A binder for this site on a Burkholderia type VI secretion protein has to grip a surface with few charges. The site is made of short stretches of helix and loop, where alanines, prolines and glycines lie among a few aromatic rings. Small side chains leave backbone exposed, so the problem is to cover nonpolar surface closely without stranding the polar groups within it.

Target sequence: MKGRSSLVVCLGLVLLGMSGCSSTSTSTSPTQSAARAAVDGARAAYAAGDYGRTIAILGRAREIDGADVDTQVAAHKLLAFSYCVTNRVATCRAEFSKILDLNPRFELSPAEKGHPIWGPAFETARRRHASAS

Starting binder, a 90-residue minibinder: SRFRREFERLLRRSRGRPSSREVRRFFRRRFGRRVSEEDLDEAIRLWERLKRWQRRQERRGLSEEEREQIFEFLLQFGLSIYLRLRQRRS

This is the structural model for those sequences.
């Protein structure tokens, strides 16, 4: 469901006076907008099962490096899943490592946990990341 | 893709729980003799691990959204097997 927009909730709260919502996202840069568009396009390709196109879109989208953490994590998650599904397991683990560099508390969702293809890759990346820190 | 539609039909007819025999037959039909019995055996072992994972998810009690997500993961896993077999085809 699409009823999860935090922006709508923040705007509703601001109607009471002084704004405390510093992250209302009114400061969307061109880089952030382009990165979100790339992730959205990659997500559509991923949903269609076009993992090669998913990888190509995200591999060419240099703007993702300048985007917020959530956008970067979303991009690398799509890459990780796409690489793992196409049997490029070492590259998949590298993408999970990048996610853990950005957010050390990142976890796969309950439905994603233990999945036979990417579950082991994520656990190996988590172990290696913990050891290297 | 044609593979995705055909595999999705298999999943829907089996209510998301095709037997290993059905899955084996499905992949053998698409690859014929260009894929070895050993490669098919490996593919079926991977599918059986997926079935165990699926049963674990189902024991949690699933929302409608979670059921749809798990169905998509079954499709994606079938696609992964297809790509692995295609790489080994000669």
């Amino acid at each position: 469901m699409k009823g999860r927009s935090s922006l709508v909730v923040c705007l509703g709260l601001v109607l009471l006076g002084m704004s405390g919502c510093s992250s209302t996202s009114t400061s969307t840069s061109p880089t952030q907008s382009a990165a979100r568009a790339a992730v959205d396009g990659a997500r559509a390709a991923y949903a269609a099962g076009d993992y090669g196109r998913t990888i190509a879109i995200l591999g060419r989208a240099r703007e993702i490096d300048g985007a917020d953490v959530d956008t970067q994590v979303a991009a690398h998650k799509l890459l990780a899943f796409s690489y793992c599904v196409t049997n490029r397991v070492a590259t998949c683990r590298a993408e999970f490592s990048k996610i853990l560099d950005l957010n050390p508390r990142f976890e796969l969702s309950p439905a994603e946990k233990g999945h036979p293809i990417w579950g082991p890759a994520f656990e190996t990346a988590r172990r290696r990341h913990a050891s290297a820190s | 893709s044609r593979f995705r539609r055909e595999f999705e039909r298999l999943l829907r007819r089996s209510r998301g729980r095709p037997s290993s025999r059905e899955v084996r037959r499905f992949f053998r039909r698409r690859f014929g003799r260009r894929v070895s019995e050993e490669d098919l055996d490996e593919a079926i072992r991977l599918w059986e691990r997926l079935k165990r994972w699926q049963r674990r998810q189902e024991r949690r009690g699933l929302s409608e959204e979670e059921r749809e997500q798990i169905f998509e993961f079954l499709l994606q896993f079938g696609l992964s097997i297809y790509l692995r077999l295609r790489q080994r085809r000669s």

The binder meets the target mainly through its third and fourth helices. Each variant is made from the incumbent, the best design up to that point, and is compared with it. All structures and outcomes here are computed, and none is measured.

## Variant 1: W53D

The binder carrying W53D is predicted to bind far more weakly than the incumbent. In helix 3, W53 lies against the target's G114, H115 and P116, and with aspartate there the complex cannot be modelled with confidence. A broad indole suits this loop of exposed backbone and rings. A short carboxylate probably covers little of it and is costly to take out of water.

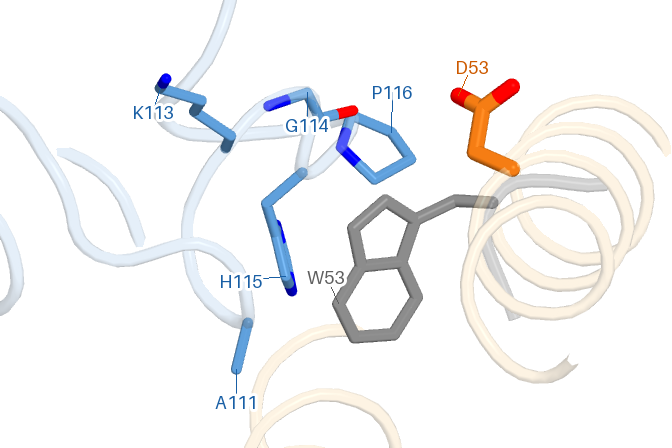
W53D near target A111 and K113 to P116, with the variant laid onto the earlier design's pose; in the close-ups the old side chain is gray, the new one orange and target residues blue. Dashes in these pictures mark polar contacts in a single prediction; a bond that most other predictions lack is treated as absent in the text.

## Variant 2: R60E

The R60E variant is expected to be a weaker binder than the incumbent. R60, further along helix 3, rests against the target's P110, and the glutamate version has no reliable placement. Arginine's long hydrocarbon stem and flat tip can lie along a proline ring, so the loss may reflect shorter reach as much as reversed charge.

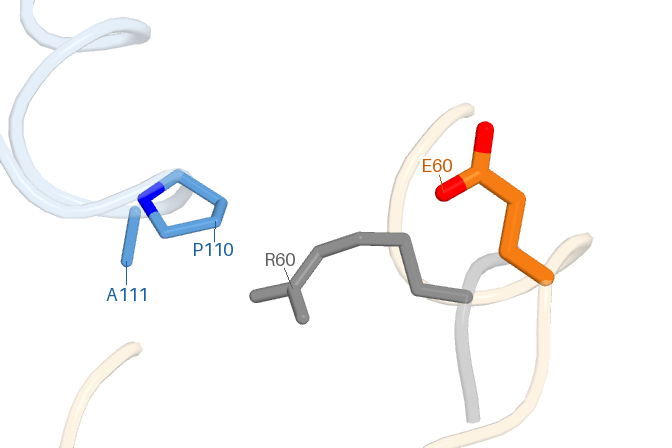
R60E with target P110 and A111.

## Variant 3: Q76F

In silico, Q76F should lower affinity sharply. Q76, in helix 4, both touches the target's Y46 and forms a hydrogen bond with it. With phenylalanine, the binding geometry becomes uncertain. A ring might seem a natural neighbour for tyrosine, but it cannot replace the hydrogen bond and may be too bulky for the space.

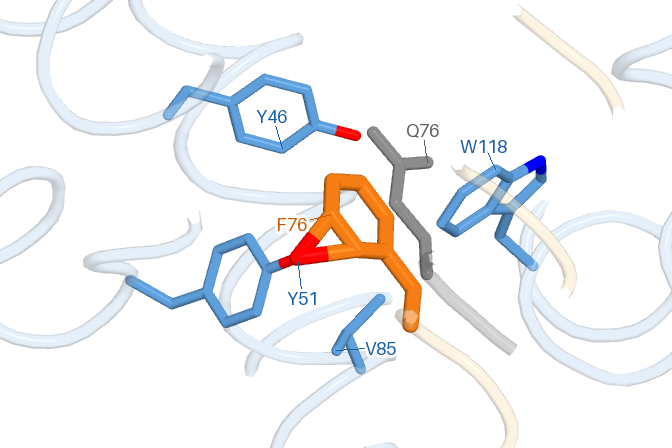
Q76F with target Y46, Y51, V85 and W118.

## Variant 4: Q69E

For Q69E, the predicted outcome is essentially unchanged affinity, and the incumbent stays. Glutamate keeps the contact that Q69 in helix 4 makes with the target's A111, as befits a side chain of nearly the same shape. It also brings a negative charge close to the target's E112, apparently at little cost, perhaps because water can screen the pair.

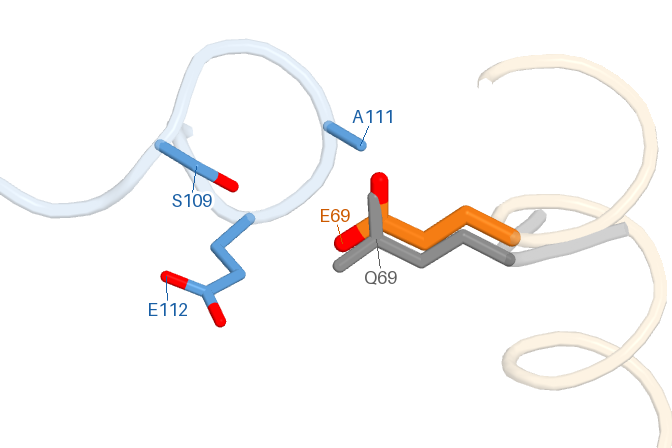
Q69E with target S109, A111 and E112.

## Variant 5: W53Q

With W53Q, the binder is predicted to fall far short of the incumbent. The indole that covers target G114 to P116 is gone, and no dependable complex emerges. Glutamine is neutral and longer than aspartate, yet it also fares badly. This suggests that the missing ring surface matters even when no charge is introduced.

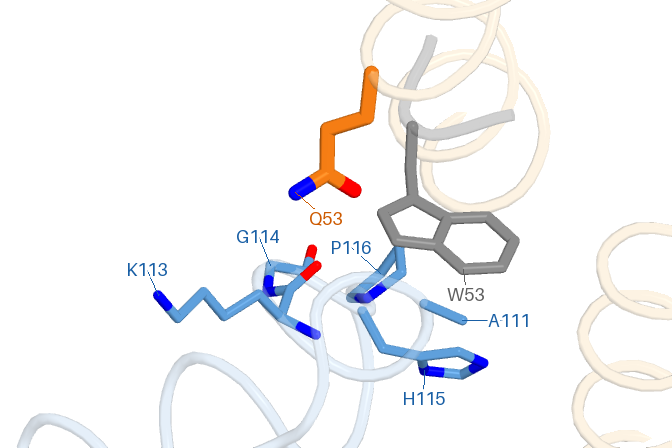
W53Q, laid onto the earlier design's pose, with target A111 and K113 to P116.

## Variant 6: L79M

Built from the incumbent, the L79M variant is the stronger binder in the prediction. L79, in helix 4, only grazes the target's G49 and Y51, whereas methionine settles against Y51. Its unbranched, flexible chain probably reaches the ring more easily, and its polarizable sulfur is a good partner for aromatic groups. L79M is carried forward in the new incumbent.

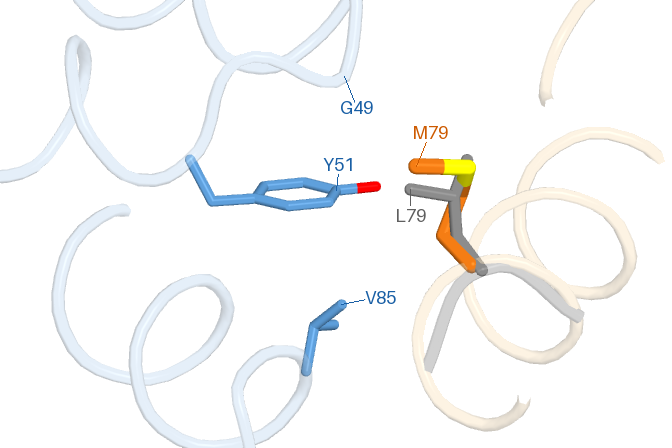
L79M with target G49, Y51 and V85.

## Variant 7: L50H

L50H should, by computation, greatly reduce affinity. L50 sits one helical turn from W53 and shares its contact with the target's P116. The histidine variant cannot be placed with any certainty. Leucine offers proline a purely nonpolar surface, while an imidazole has a different shape and nitrogens that may find no partners here.

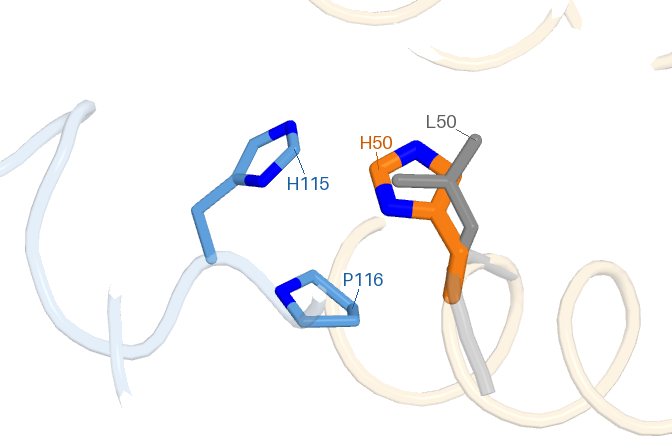
L50H, laid onto the earlier design's pose, with target H115 and P116.

## Variant 8: R60Q

The forecast for R60Q is a loss of affinity. Glutamine makes no lasting contact with the target, so the hold on its P110 disappears. The binder's R4 gains a contact with target G49, and W53 gains one with target A111 but loses a hydrogen bond to the backbone of target K113 that it makes in the incumbent. Since both a neutral and an acidic replacement do worse, arginine's reach is a plausible explanation, though its positive charge may also help.

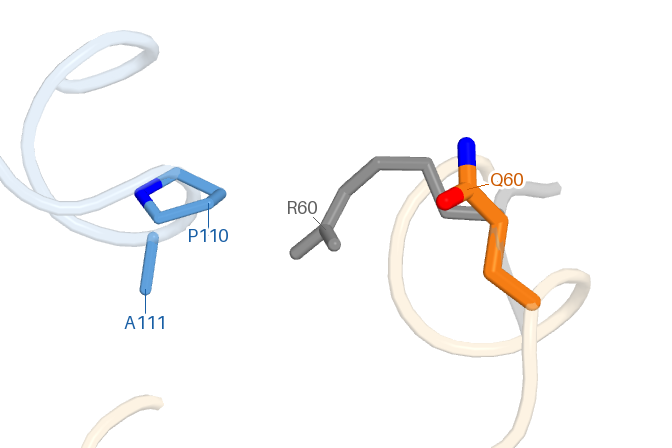
R60Q with target P110 and A111.

## Variant 9: Q87I

Carrying Q87I, the binder is expected to underperform the incumbent by a wide margin. The binder's Q87, near the end of helix 4, has no persistent contact with the target, yet the isoleucine variant yields no trustworthy arrangement of the complex. The contacts do not explain this result.

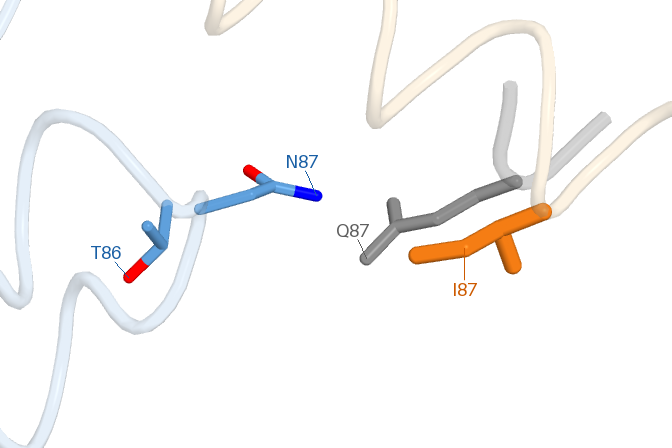
Q87I with target T86 and N87.

## Variant 10: M79N

The M79N variant is modelled as much the weaker binder. Asparagine only brushes the target's Y51, which methionine contacts firmly. More distant contacts go too: binder W53 with target P116, binder R60 with target P110, and binder F73 with target H115. A short polar side chain seems unable to reach the tyrosine properly, and its loss of grip may shift the whole binder.

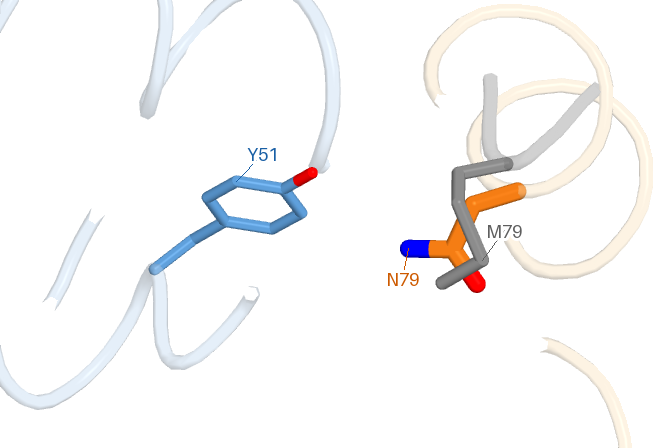
M79N with target Y51, the old binder laid onto the new pose.

## Variant 11: Q69M

In silico, Q69M should weaken binding substantially. Methionine still touches the target's A111, while the binder's W53 trades its hydrogen bond to the backbone of target K113 for one to the backbone of A111. That hints at a changed seating but does not account for so large a drop. Position 69 accepts glutamate, so it may prefer a polar tip.

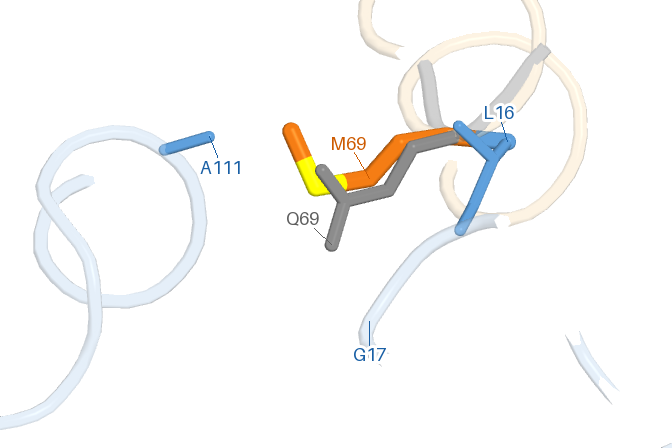
Q69M with target L16, G17 and A111, the old binder laid onto the new pose.

## Variant 12: I70V, E72Q and F73G

For I70V, E72Q and F73G together, the predicted outcome is a large gain of affinity. All three lie in helix 4. V70 gives up the isoleucine's contact with target A111, and Q72 lacks even the glutamate's faint contact with target A47. F73 lies against the target's A111, E112, H115 and W118, whereas G73 forms a hydrogen bond to H115 through its own backbone.

New contacts appear around these positions. The binder's Q57 bonds to the backbone of target P110, its Q76 meets target W118, and its S80 meets target I117. One reading is that removing bulk lets the helix sit closer, in which case a side chain can touch many residues and still be in the way. No replacement is tested alone, so the credit belongs to the set, and all three pass into the new incumbent.

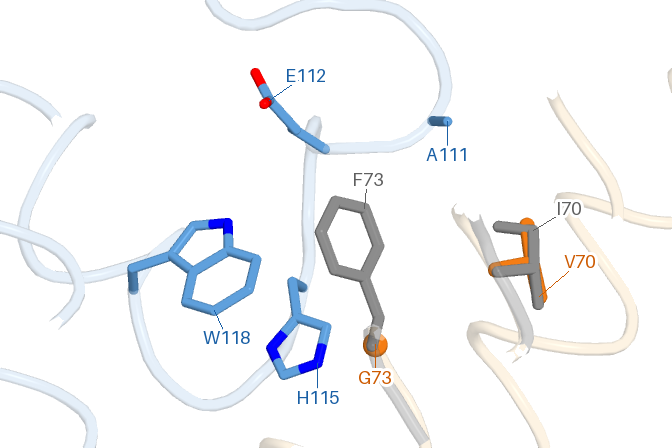
F73G and I70V with target A111, E112, H115 and W118.

## Variant 13: R60F, G73S and F77L

The binder carrying R60F, G73S and F77L is predicted to trail the incumbent badly. In the incumbent, R60 contacts target P110, G73 bonds to target H115, and F77 spans target H115, P116 and I117. The variant's position on the target is left in doubt. Serine might crowd the close backbone approach, leucine might cover less of the loop, and phenylalanine might lack arginine's reach, but their effects cannot be separated.

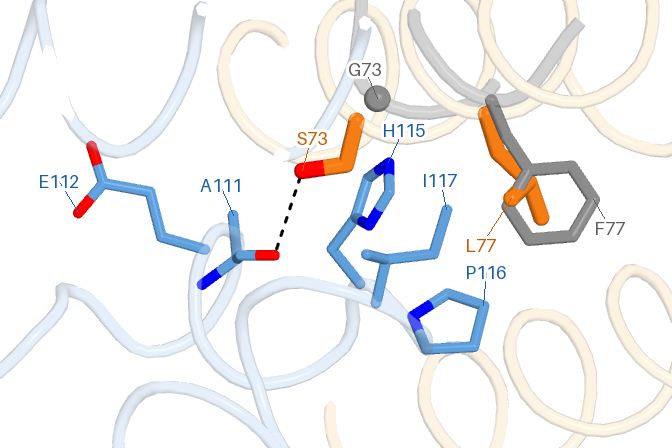
F77L and G73S with target A111, E112, H115, P116 and I117.

## Variant 14: W53Q

Made this time from the current incumbent, the W53Q variant is again predicted to be far weaker. Here W53 bonds to the backbone of target K113 as well as covering G114 to P116, and glutamine once more leaves the pose unresolved. The changes in helix 4 do not appear to relieve the dependence on tryptophan.

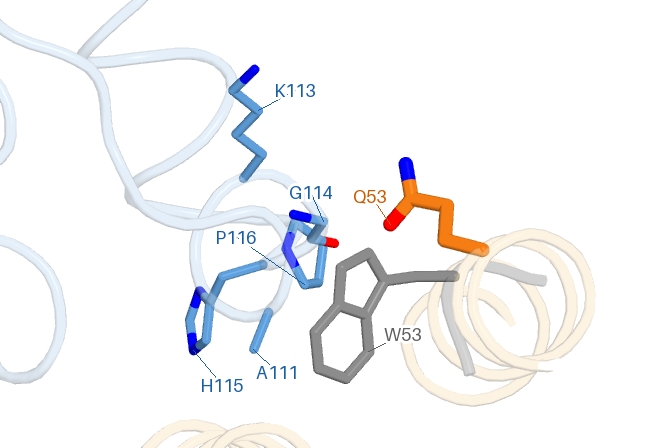
W53Q with target A111 and K113 to P116.

## Variant 15: W53F

W53F should, in silico, cut affinity steeply, and no convincing complex is obtained. Phenylalanine is aromatic, but it is smaller than tryptophan and lacks the ring NH that can donate a hydrogen bond to the backbone of target K113. Aromatic character alone therefore seems insufficient for this loop.

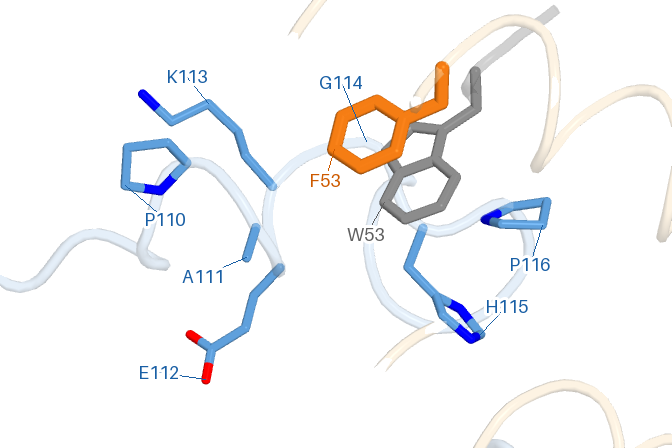
W53F with target P110 to P116.

## Variant 16: Q76D

For Q76D, the computed outcome is a gain of affinity. Q76 bonds to the target's Y46 and touches both Y46 and W118. Aspartate keeps these interactions, adds a hydrogen bond to target Y51 and comes against target V85. A compact carboxylate can accept hydrogen bonds from both tyrosine hydroxyls, which probably repays the cost of shielding its charge from water. The earlier loss with phenylalanine fits the same preference for a small acceptor. Q76D joins the incumbent.

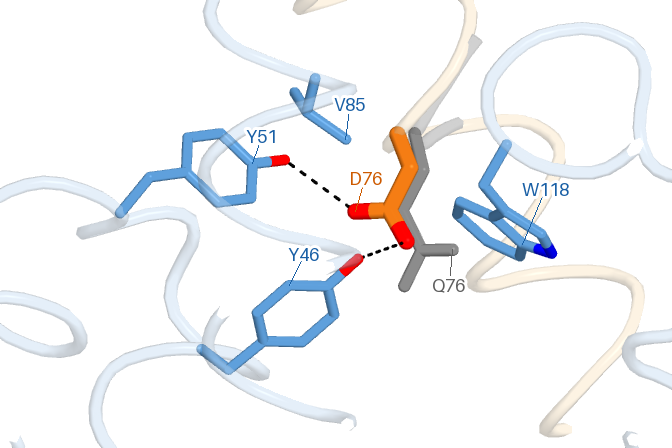
Q76D with target Y46, Y51, V85 and W118.

## Variant 17: E8K

With E8K, the binder is expected roughly to match the incumbent. Neither glutamate nor lysine at this helix 1 position keeps a contact with the target, although the nearby binder residue R4 gains one with target G49. The charge reversal is probably too far from the interface to matter, and it is not retained.

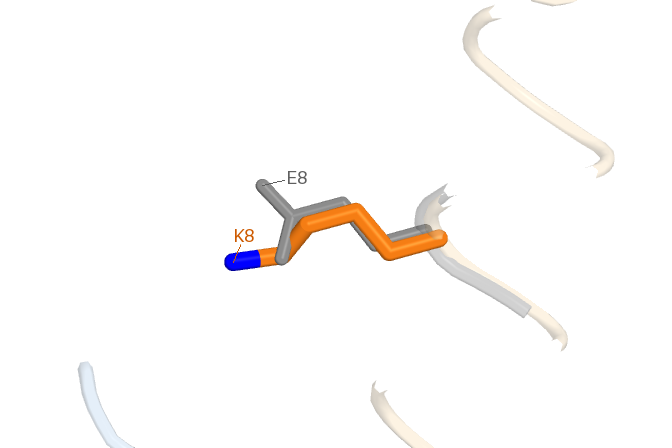
E8K, with no target residue close enough to be drawn.

## Variant 18: R4F, R30A and W53F

The variant combining R4F, R30A and W53F is predicted to be weaker than the incumbent. In helix 1, R4 bonds to the backbone of target A47 and touches A48, while F4 touches A48 and G49 without that bond. Position 30, in helix 2, stays clear of the target either way. F53 still covers target G114 to P116 but loses the bond to K113, and the binder's L50 loses contact with target H115.

The lost backbone hydrogen bonds are a plausible cause. The drop is milder than for W53F alone, but the incumbent has changed and other replacements are present, so the difference cannot be assigned to any one of them.

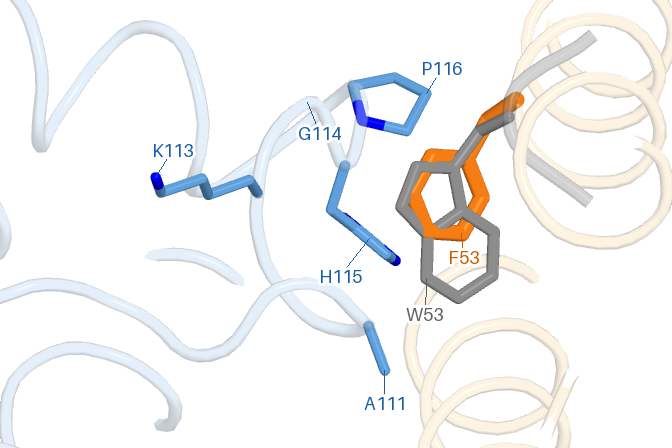
W53F with target A111 and K113 to P116.

## Variant 19: R49A

In silico, R49A should leave affinity about where it is. Alanine keeps the contact that R49 in helix 3 makes with the target's P116, suggesting that the base of the side chain does the work. The binder's R84 loses a contact with target N87, at no evident cost. The incumbent stays.

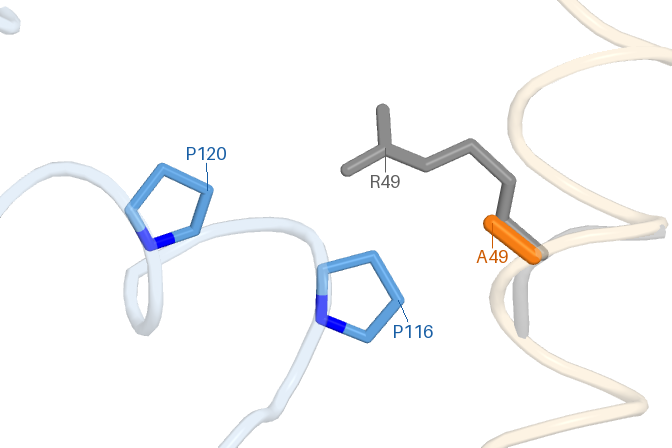
R49A with target P116 and P120.

## What the target wants from a binder

The best design is variant 16, which carries I70V, E72Q, F73G, Q76D and L79M. Its interface is modelled with confidence, and it is predicted to bind far better than the starting design.

Final sequence: SRFRREFERLLRRSRGRPSSREVRRFFRRRFGRRVSEEDLDEAIRLWERLKRWQRRQERRGLSEEEREQVFQGLLDFGMSIYLRLRQRRS

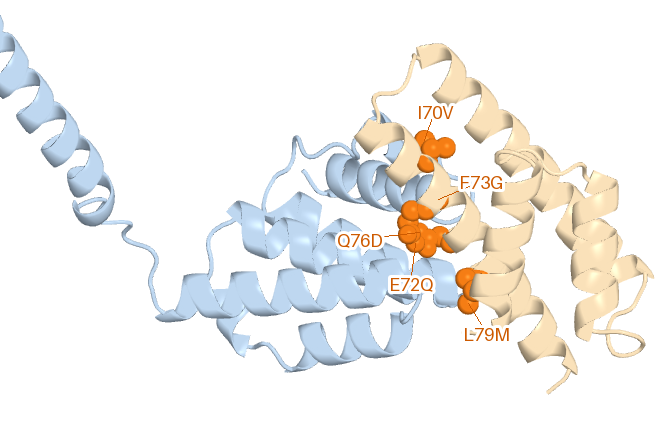
The whole final complex, with the target pale blue, the binder pale orange and the side chains that differ from the start as orange spheres.

The predictions favor broad nonpolar cover for the target's G114 to I117 loop. Binder position 53 does best with tryptophan, which supplies both a large ring and a hydrogen bond to the backbone of target K113. Leucine at binder position 50 flanks it, as does phenylalanine at 77, although that residue is never varied alone. Arginine is preferred at binder position 60, against target P110.

Along helix 4, the predictions favor close fit over bulk: glycine at 73, in combination with V70 and Q72, aspartate at 76 to bond with the target's Y46 and Y51, and methionine at 79 to lie against Y51. The binder's S80 and R84 add hydrogen bonds to the target's V85 backbone and N87, but their importance is untested.

Binder positions 8 and 49 tolerate the changes tried, and 69 accepts glutamate. The predictions argue against smaller side chains at 53 or 60, histidine at 50, a bulky ring at 76 and a short polar residue at 79. They also disfavor methionine at 69 and isoleucine at 87, for reasons the contacts leave open.